# A nanobody against an ArsR-type helix-turn-helix protein

The target, an HTH ArsR-type domain-containing protein: MDYIEIFKALSNKGRFQILQWLKDPEAHFPYQEHADLREIGVCVGQIQRKSGLTQSTVSEYLAIMQKANLVHSVKIGQWIYYKRNEEILQLISNFFKDEL

The starting binder, a 121-residue nanobody: EVQLVESGGGLVKPGGSLRLSCAASGFTFSSFQMAWFRQAPGKEREFVSAINSGGGTFYVDSVKGRFTISRDNAKNSLYLQMNSLRAEDTAVYYCAAKDDALQDGDEDFYWGQGTLVTVSS

Modelled complex:
Amino acid sequence: MDYIEIFKALSNKGRFQILQWLKDPEAHFPYQEHADLREIGVCVGQIQRKSGLTQSTVSEYLAIMQKANLVHSVKIGQWIYYKRNEEILQLISNFFKDEL
Amino acid sequence: EVQLVESGGGLVKPGGSLRLSCAASGFTFSSFQMAWFRQAPGKEREFVSAINSGGGTFYVDSVKGRFTISRDNAKNSLYLQMNSLRAEDTAVYYCAAKDDALQDGDEDFYWGQGTLVTVSS
């Protein structure tokens, strides 16, 4: 695991904020009838609306976080959904405890 | 040419189990999102489960805890283990594939022909 690449992915206010929202998506996003916010993830359009950022900026941010394995994505129909990679975030938590 | 061939469907009693398989060819299997969809008689096709190229799994709420999606990249195969089957799981199940590296919204899924699962007493 490349912790430097993970820290680079997190060292942006917008990306950090998105990851925080995905930690408790029911607290931040309206109900999604066809895709559970926690199990499937939050649709990109909802992330864009909440962030107030352009579509291209949100897509870029999510691609960066996915490349660092901080999030998972799935396409269902025309919509792409993102959720936290809880396994990686647990490893990062342990890294801070044990190595930093 | 992309090909997806489902197998493993059949008739099973409520509470029973089935394992579906999807043999894939014509693309770099390990780089694709793979998914299962199902279509019950008279209904629209609906999402069941997905596994992305990074191994992340996704389940619709009605199957969470009962169904397990998996992939074997060495065999270019996708699987769905279905346990505790219910009458409402009766449907044609479709294997679907999309290139995870392509994030534009215009590309549709590739689809298999479907395999019938009937859950009945």

The site centred on the target's strand residues His72 to Ile76, Ile80 and Lys83, with loop residues Asp36, Glu39 and Ile40 nearby. From the binder's second complementarity-determining region (CDR2), Phe58 lay across the strands and Ile40, while neighbouring residues supplied hydrogen bonds. Gln33 of CDR1 met target Val74 and Lys75, and CDR3 gathered around the same lysine. Framework residues Phe47 and Lys64 added nonpolar contact and a salt bridge, respectively.

Numbering is sequential along each chain and follows no antibody scheme. All structures and binding changes were computed, and none was confirmed by measurement. Each candidate was compared with its parent sequence, the best design up to that point.

## G105S

The predicted consequence of G105S was strengthened binding. Gly105 in CDR3 had only grazed target Lys75 and Gln78, whereas serine formed a backbone hydrogen bond to Lys75. Because the bond came from the main chain, serine may have helped by restricting a flexible loop to a suitable shape. The mutation was carried forward.

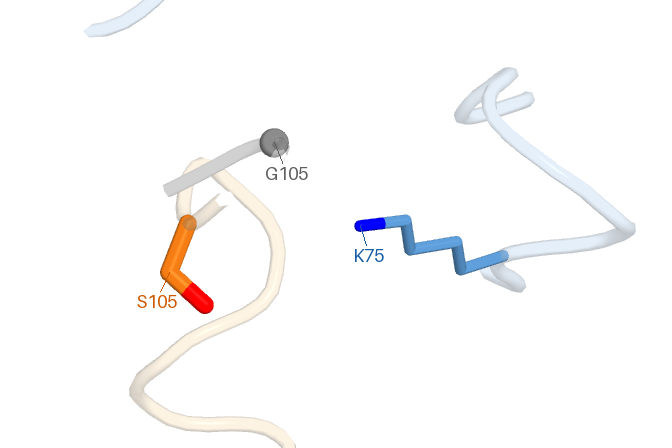
G105S beside target Lys75, with the old residue in gray, the new side chain in orange and the target's residues in blue. The close-ups each come from a single predicted structure, whose polar contacts are dashed; a bond that most other predictions lack is treated as absent in the text.

## Q103W

Bearing Q103W, the binder was predicted to bind much less strongly. Gln103 in CDR3 had lightly touched target Ser73 to Lys75 and Ile80. Tryptophan settled against Ile80, but binder Phe109 lost contact with Lys75, suggesting that the large ring disturbed the loop. The parent sequence was kept.

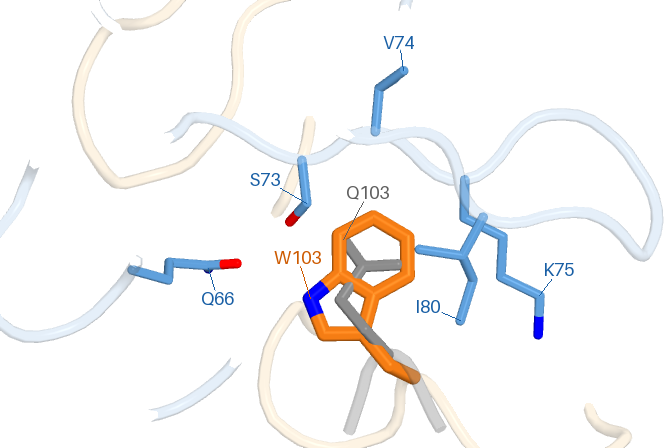
Q103W with target Gln66, Ser73, Val74, Lys75 and Ile80.

## Q103D

After Q103D, the binder was expected to bind far more loosely, and glutamine stayed. The complex could not be modelled reliably, so no contacts explain the result. A short, charged side chain may have been poorly suited to the surroundings of target Ile80.

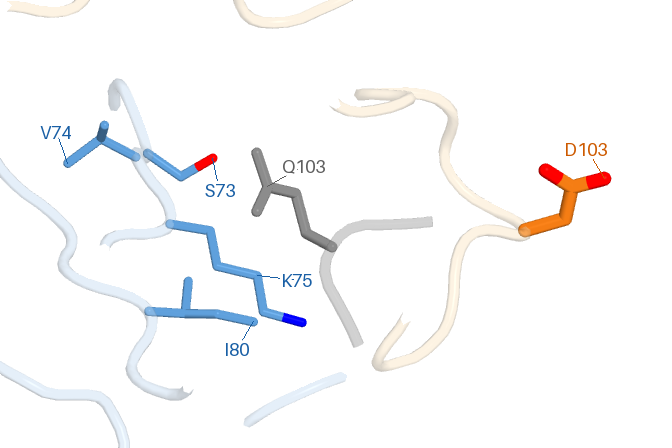
Q103D laid onto the parent's pose, near target Ser73, Val74, Lys75 and Ile80.

## N52D

N52D resulted in stronger predicted binding. Asn52 in CDR2 had hydrogen-bonded to the backbone of target Ser73. Aspartate preserved that bond while also resting against target His72 and hydrogen-bonding to it. A carboxylate is a good acceptor for a histidine NH, and it plausibly offered a better partner without added bulk. Elsewhere, binder Phe47 gained contact with target Val74, and binder Asp61 no longer lay near the like charge of target Asp36. Asp52 joined Ser105 in the parent sequence.

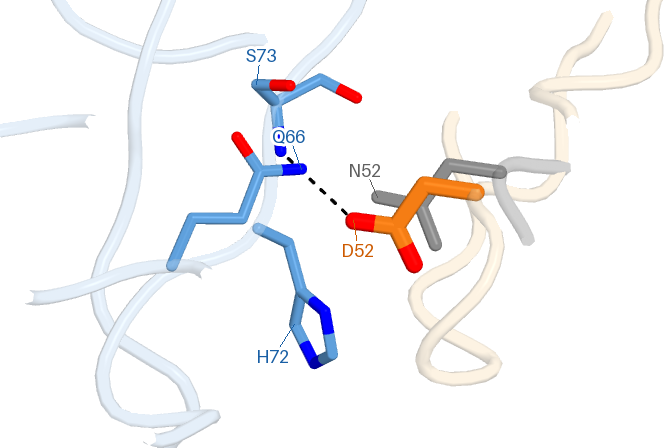
N52D with target Gln66, His72 and Ser73.

## Y59N

With Y59N, the binder bound much less strongly in the prediction, and the mutation was dropped. Tyr59 in CDR2 had made a backbone hydrogen bond to target Glu39. Asparagine retained it and added a side-chain bond to the same residue, so the contacts did not account for the loss.

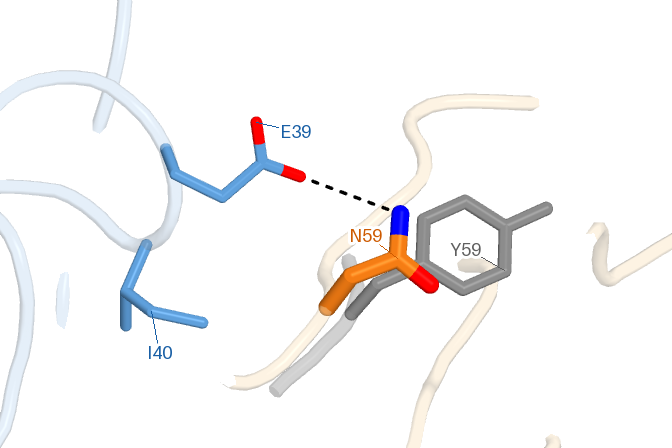
Y59N with target Glu39 and Ile40.

## Y59I

After Y59I, much looser binding was predicted. Isoleucine lay against target Glu39 but lacked the parent's backbone hydrogen bond. Since asparagine had kept that bond and also fared badly, the tyrosine side chain itself probably mattered, perhaps by supporting the local fold. Tyr59 remained.

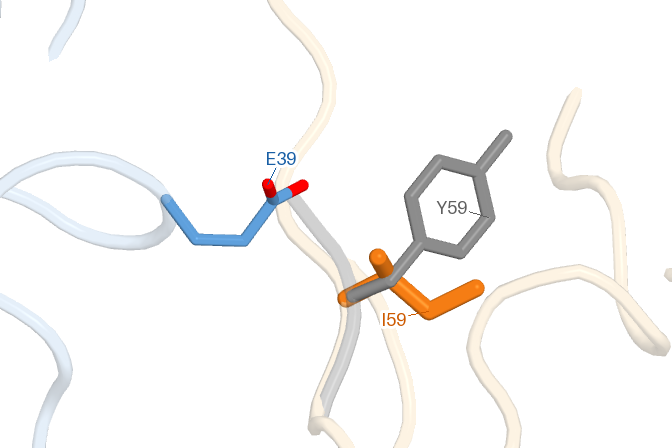
Y59I beside target Glu39.

## G54Q

The computed consequence of G54Q was essentially preserved binding. Gly54 in CDR2 had scarcely reached target Asn69 and His72, while glutamine leaned on Asn69 and hydrogen-bonded to it. Binder Asp61, however, again approached target Asp36. That repulsion, or the cost of ordering a flexible side chain, may have offset the new bond. The mutation was not adopted.

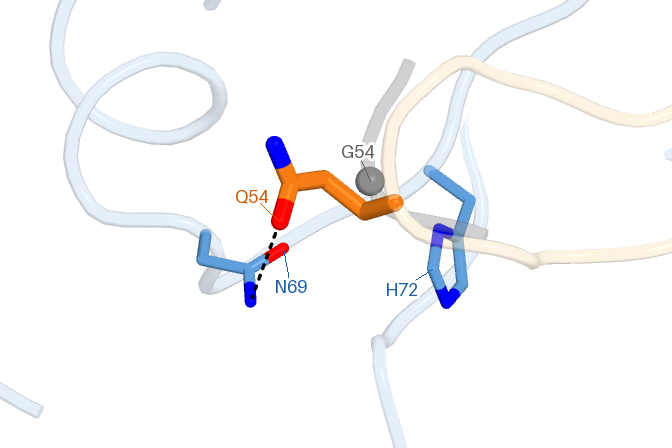
G54Q with target Asn69 and His72.

## G56N

Bearing G56N, the binder was expected to hold the target far less strongly. Gly56 in CDR2 had just brushed target His72, and the asparagine candidate yielded no dependable binding geometry. The position may have lacked room for a side chain, or required backbone angles that favor glycine. The parent sequence stood.

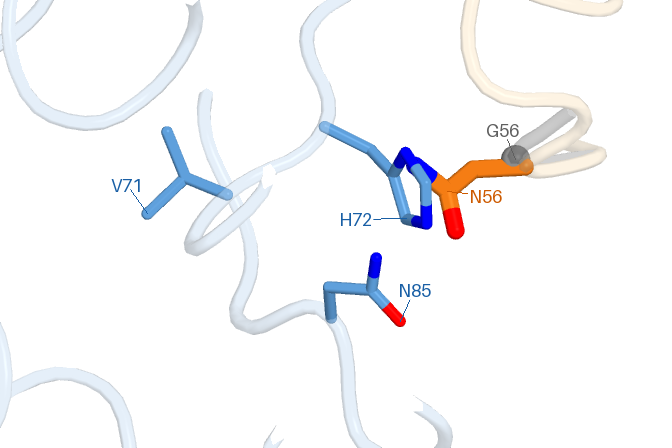
G56N laid onto the parent's pose, near target Val71, His72 and Asn85.

## D52L

After D52L, modelled binding was much looser, and aspartate was retained. This candidate could not be placed on the target with confidence. Leucine's side chain cannot form the hydrogen bonds that Asp52 made to target His72 and Ser73, which offers a likely explanation.

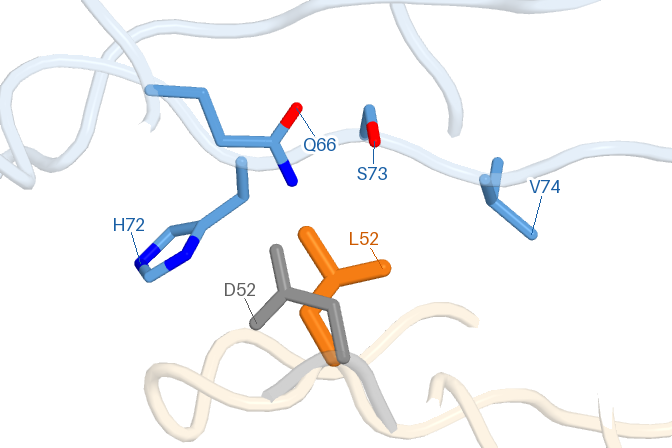
D52L laid onto the parent's pose, near target Gln66, His72, Ser73 and Val74.

## Q103L

Q103L led to strengthened binding in the prediction. In the current parent, Gln103 hydrogen-bonded to target Gln66 and Tyr82 and rested against Ile80. Leucine gave up those polar contacts, stayed against Ile80 and made a backbone hydrogen bond to target Lys75. Binder Tyr59 also gained close contact with target Glu39. A medium-sized aliphatic group apparently suited the nonpolar surface of Ile80 while letting the main chain approach the strand. Leu103 entered the parent sequence.

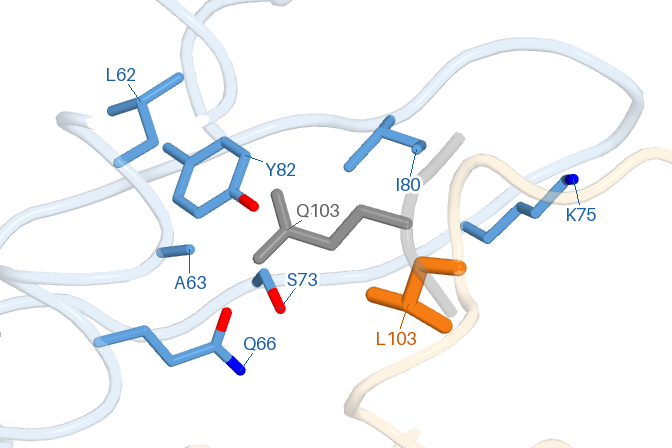
Q103L among target residues including Gln66, Lys75, Ile80 and Tyr82.

## G56Q

Carrying G56Q, the binder had much lower predicted affinity. Gly56 by now made a backbone hydrogen bond to target His72, a close approach that a glutamine side chain might have obstructed. No trustworthy model of the complex emerged to test this reading, and the candidate was set aside.

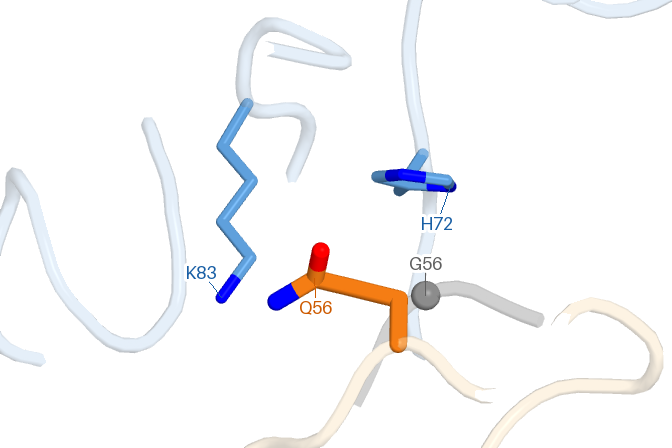
G56Q with target His72 and Lys83.

## G56N in the Leu103 background

After G56N was made in the updated parent, far looser binding was again predicted. The binder's placement was uncertain, leaving the fate of the backbone bond to target His72 unknown. The same outcome in both backgrounds pointed to a local need for glycine, which was kept.

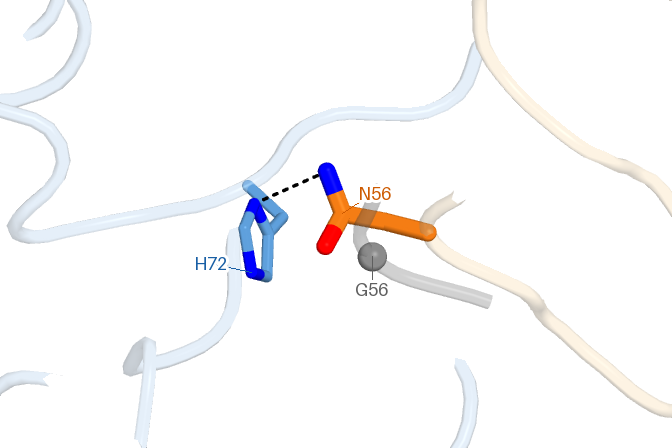
G56N beside target His72.

## A50I

The consequence of A50I was greatly weakened predicted binding. Ala50 in CDR2 had made only glancing contact with target Val74. Although isoleucine is chemically a good match for valine, no reliable complex was obtained. The slight contact may have concealed a space too tight for a branched side chain. Alanine stayed.

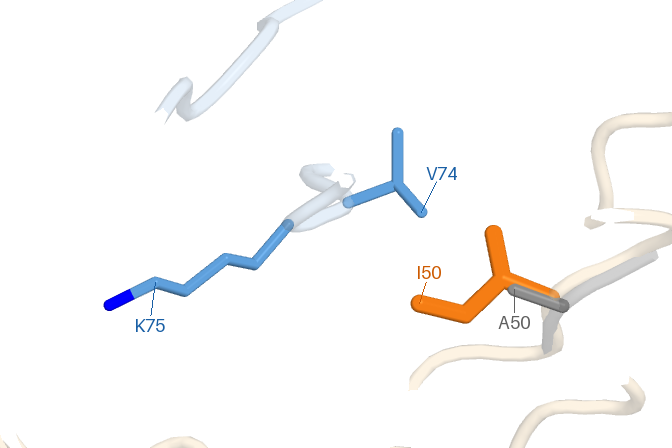
A50I laid onto the parent's pose, near target Val74 and Lys75.

## L103W

Bearing L103W, the binder was computed to bind far less strongly. Tryptophan reached target Val44 and Ser59, hydrogen-bonding to the latter, but abandoned leucine's contacts with Ile80 and Lys75. The backbone bonds from binder Gly56 to target His72 and from binder Ser105 to Lys75 also disappeared, although binder Glu107 gained one to Lys75. As with Q103W, the ring seemed to win its contacts at the expense of others. Leucine was retained.

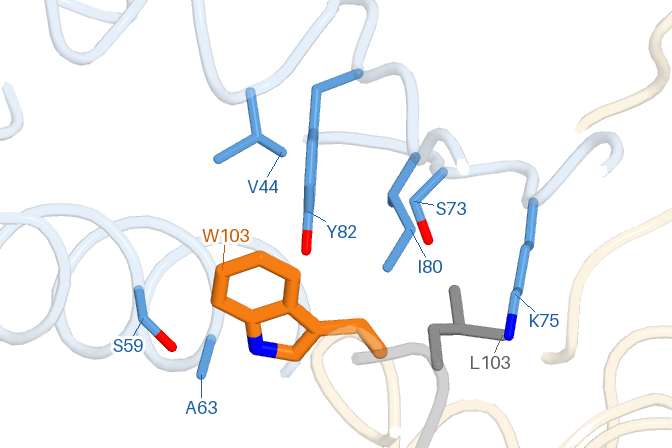
L103W among target residues including Val44, Ser59, Lys75 and Ile80.

## T57Q

After T57Q, the binder was expected to bind about as before. Threonine and glutamine at this CDR2 position made the same backbone hydrogen bond to target Lys83, which probably explains why the exchange mattered little. The parent sequence was unchanged.

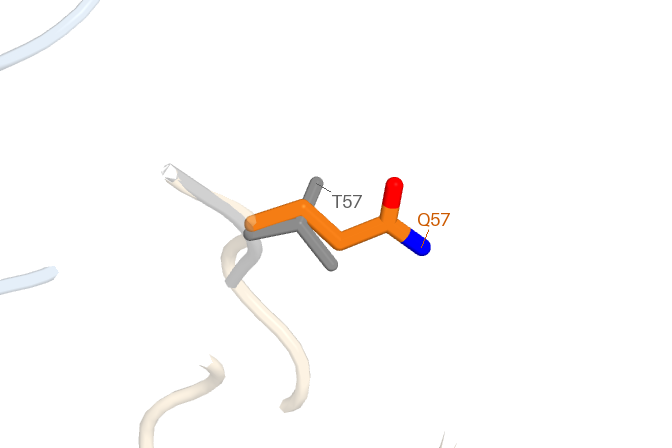
T57Q, with no target residue close enough to be drawn.

## F109H

F109H left predicted binding roughly preserved. Like Phe109 in CDR3, histidine laid a flat ring against target Lys75, and it added a hydrogen bond to that residue's backbone. Binder Gly56 meanwhile lost its bond to target His72, so gain and loss may have cancelled. Phenylalanine was kept.

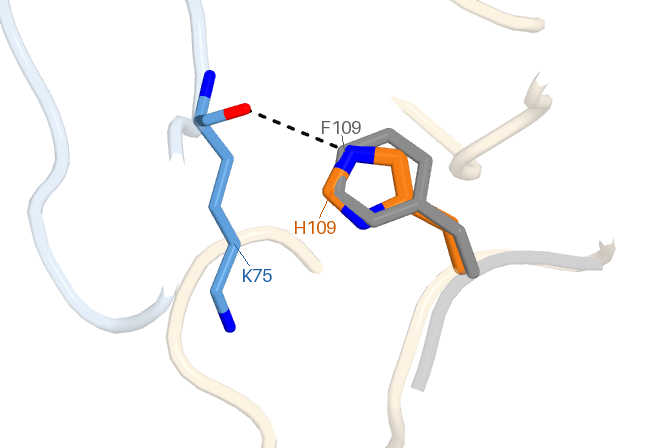
F109H beside target Lys75.

## D52T

With D52T, the binder was predicted to bind much less strongly. Threonine only skimmed target His72 and Ser73, without aspartate's hydrogen bonds. Binder Gly56 also lost its bond to His72, and binder Tyr59 its contacts with target Glu39, suggesting that Asp52 helped to seat the rest of CDR2. The mutation was discarded.

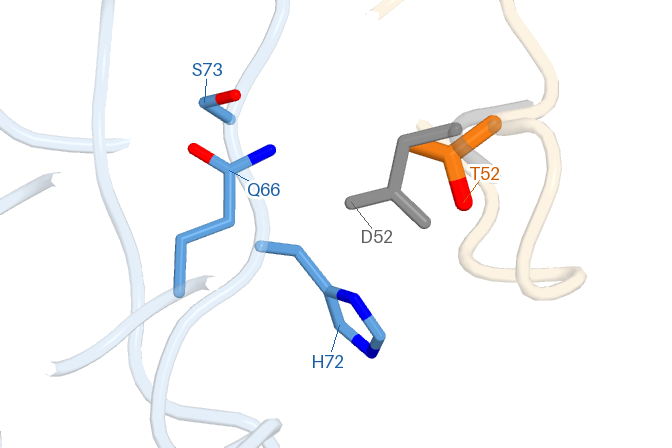
D52T with target Gln66, His72 and Ser73.

## D52G

After D52G, computed binding was far looser, and Asp52 remained. Glycine made no lasting contact in place of aspartate's bonds to target His72 and Ser73, and binder Gly56 again lost its bond to His72. Since removing the side chain also hurt, crowding alone seemed unlikely to explain the losses at this position.

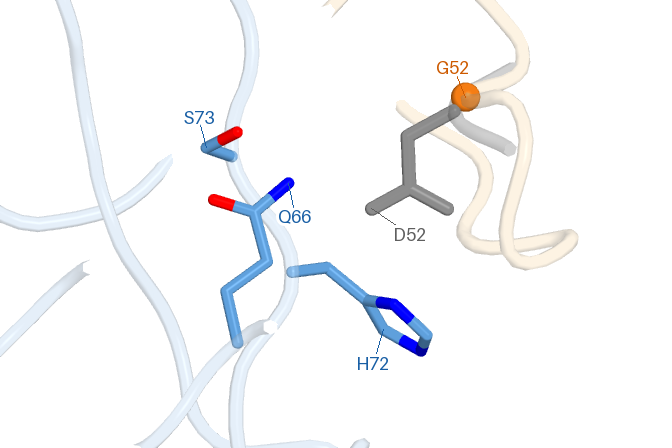
D52G with target Gln66, His72 and Ser73.

## F58L

The predicted consequence of F58L was sharply weakened binding. Phe58 had spanned target Ile40, His72, Ser73, Val74 and Lys83. The leucine candidate had no well-defined position on the target, but a smaller, nonplanar side chain presumably could not cover the same surface. The parent sequence was kept.

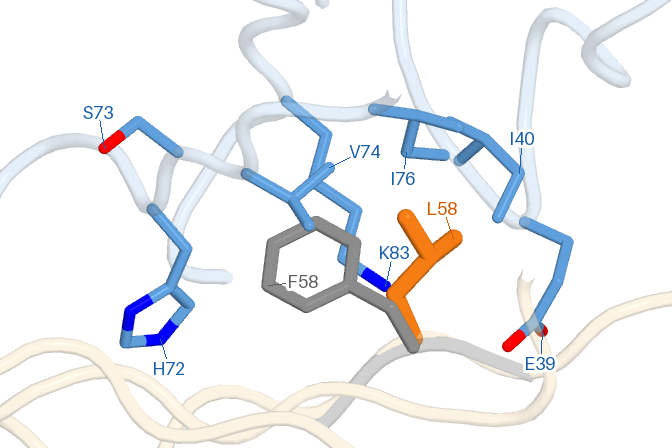
F58L laid onto the parent's pose, near target residues including Ile40, His72, Ser73, Val74 and Lys83.

## N52D/Q103L/G105S

The best candidate in the series was N52D/Q103L/G105S: EVQLVESGGGLVKPGGSLRLSCAASGFTFSSFQMAWFRQAPGKEREFVSAIDSGGGTFYVDSVKGRFTISRDNAKNSLYLQMNSLRAEDTAVYYCAAKDDALLDSDEDFYWGQGTLVTVSS

Its predicted binding was far stronger than that of the starting nanobody, and its interface was modelled with confidence. Like charges still lay close together, with binder Asp61 near target Asp36 and binder Lys98 near target Lys75, but no mutation tested their cost directly.

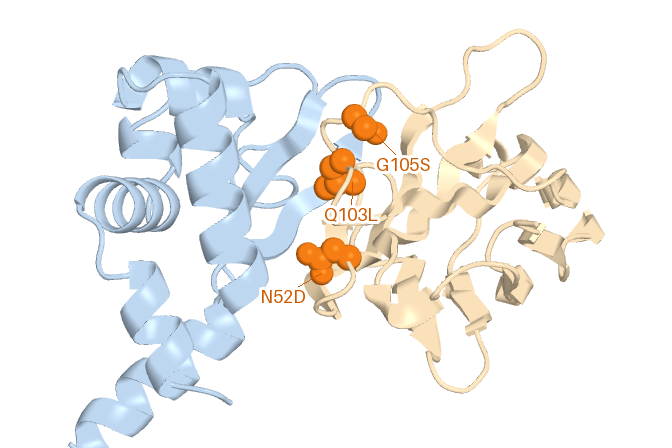
The final complex, with the target in pale blue, the binder in pale orange and the side chains of N52D/Q103L/G105S as orange spheres.

## What the target favored in a binder

The predictions favored a binder that held the target's His72 to Ile76 strand through close packing and main-chain hydrogen bonds. In CDR2, they called for aspartate at position 52 to engage target His72 and Ser73, and a broad phenylalanine ring at 58. Alanine at 50, glycine at 56 and tyrosine at 59 each outperformed the replacements tried. In CDR3, they favored leucine at 103 against target Ile80 and serine at 105, both bonding through their backbones to target Lys75. Binder Gln33, Phe47 and Lys64 also supported the interface but were never varied, while positions 54 and 57 tolerated glutamine and 109 tolerated histidine.

The changes to avoid were added bulk at 50 or 56, loss of the hydrogen-bonding reach of residue 52, removal of the aromatic ring at 58 or 59, and tryptophan or aspartate at 103. An extra hydrogen bond did not by itself ensure stronger predicted binding. The favored mutations changed side-chain size only modestly and added contact with the target's strand.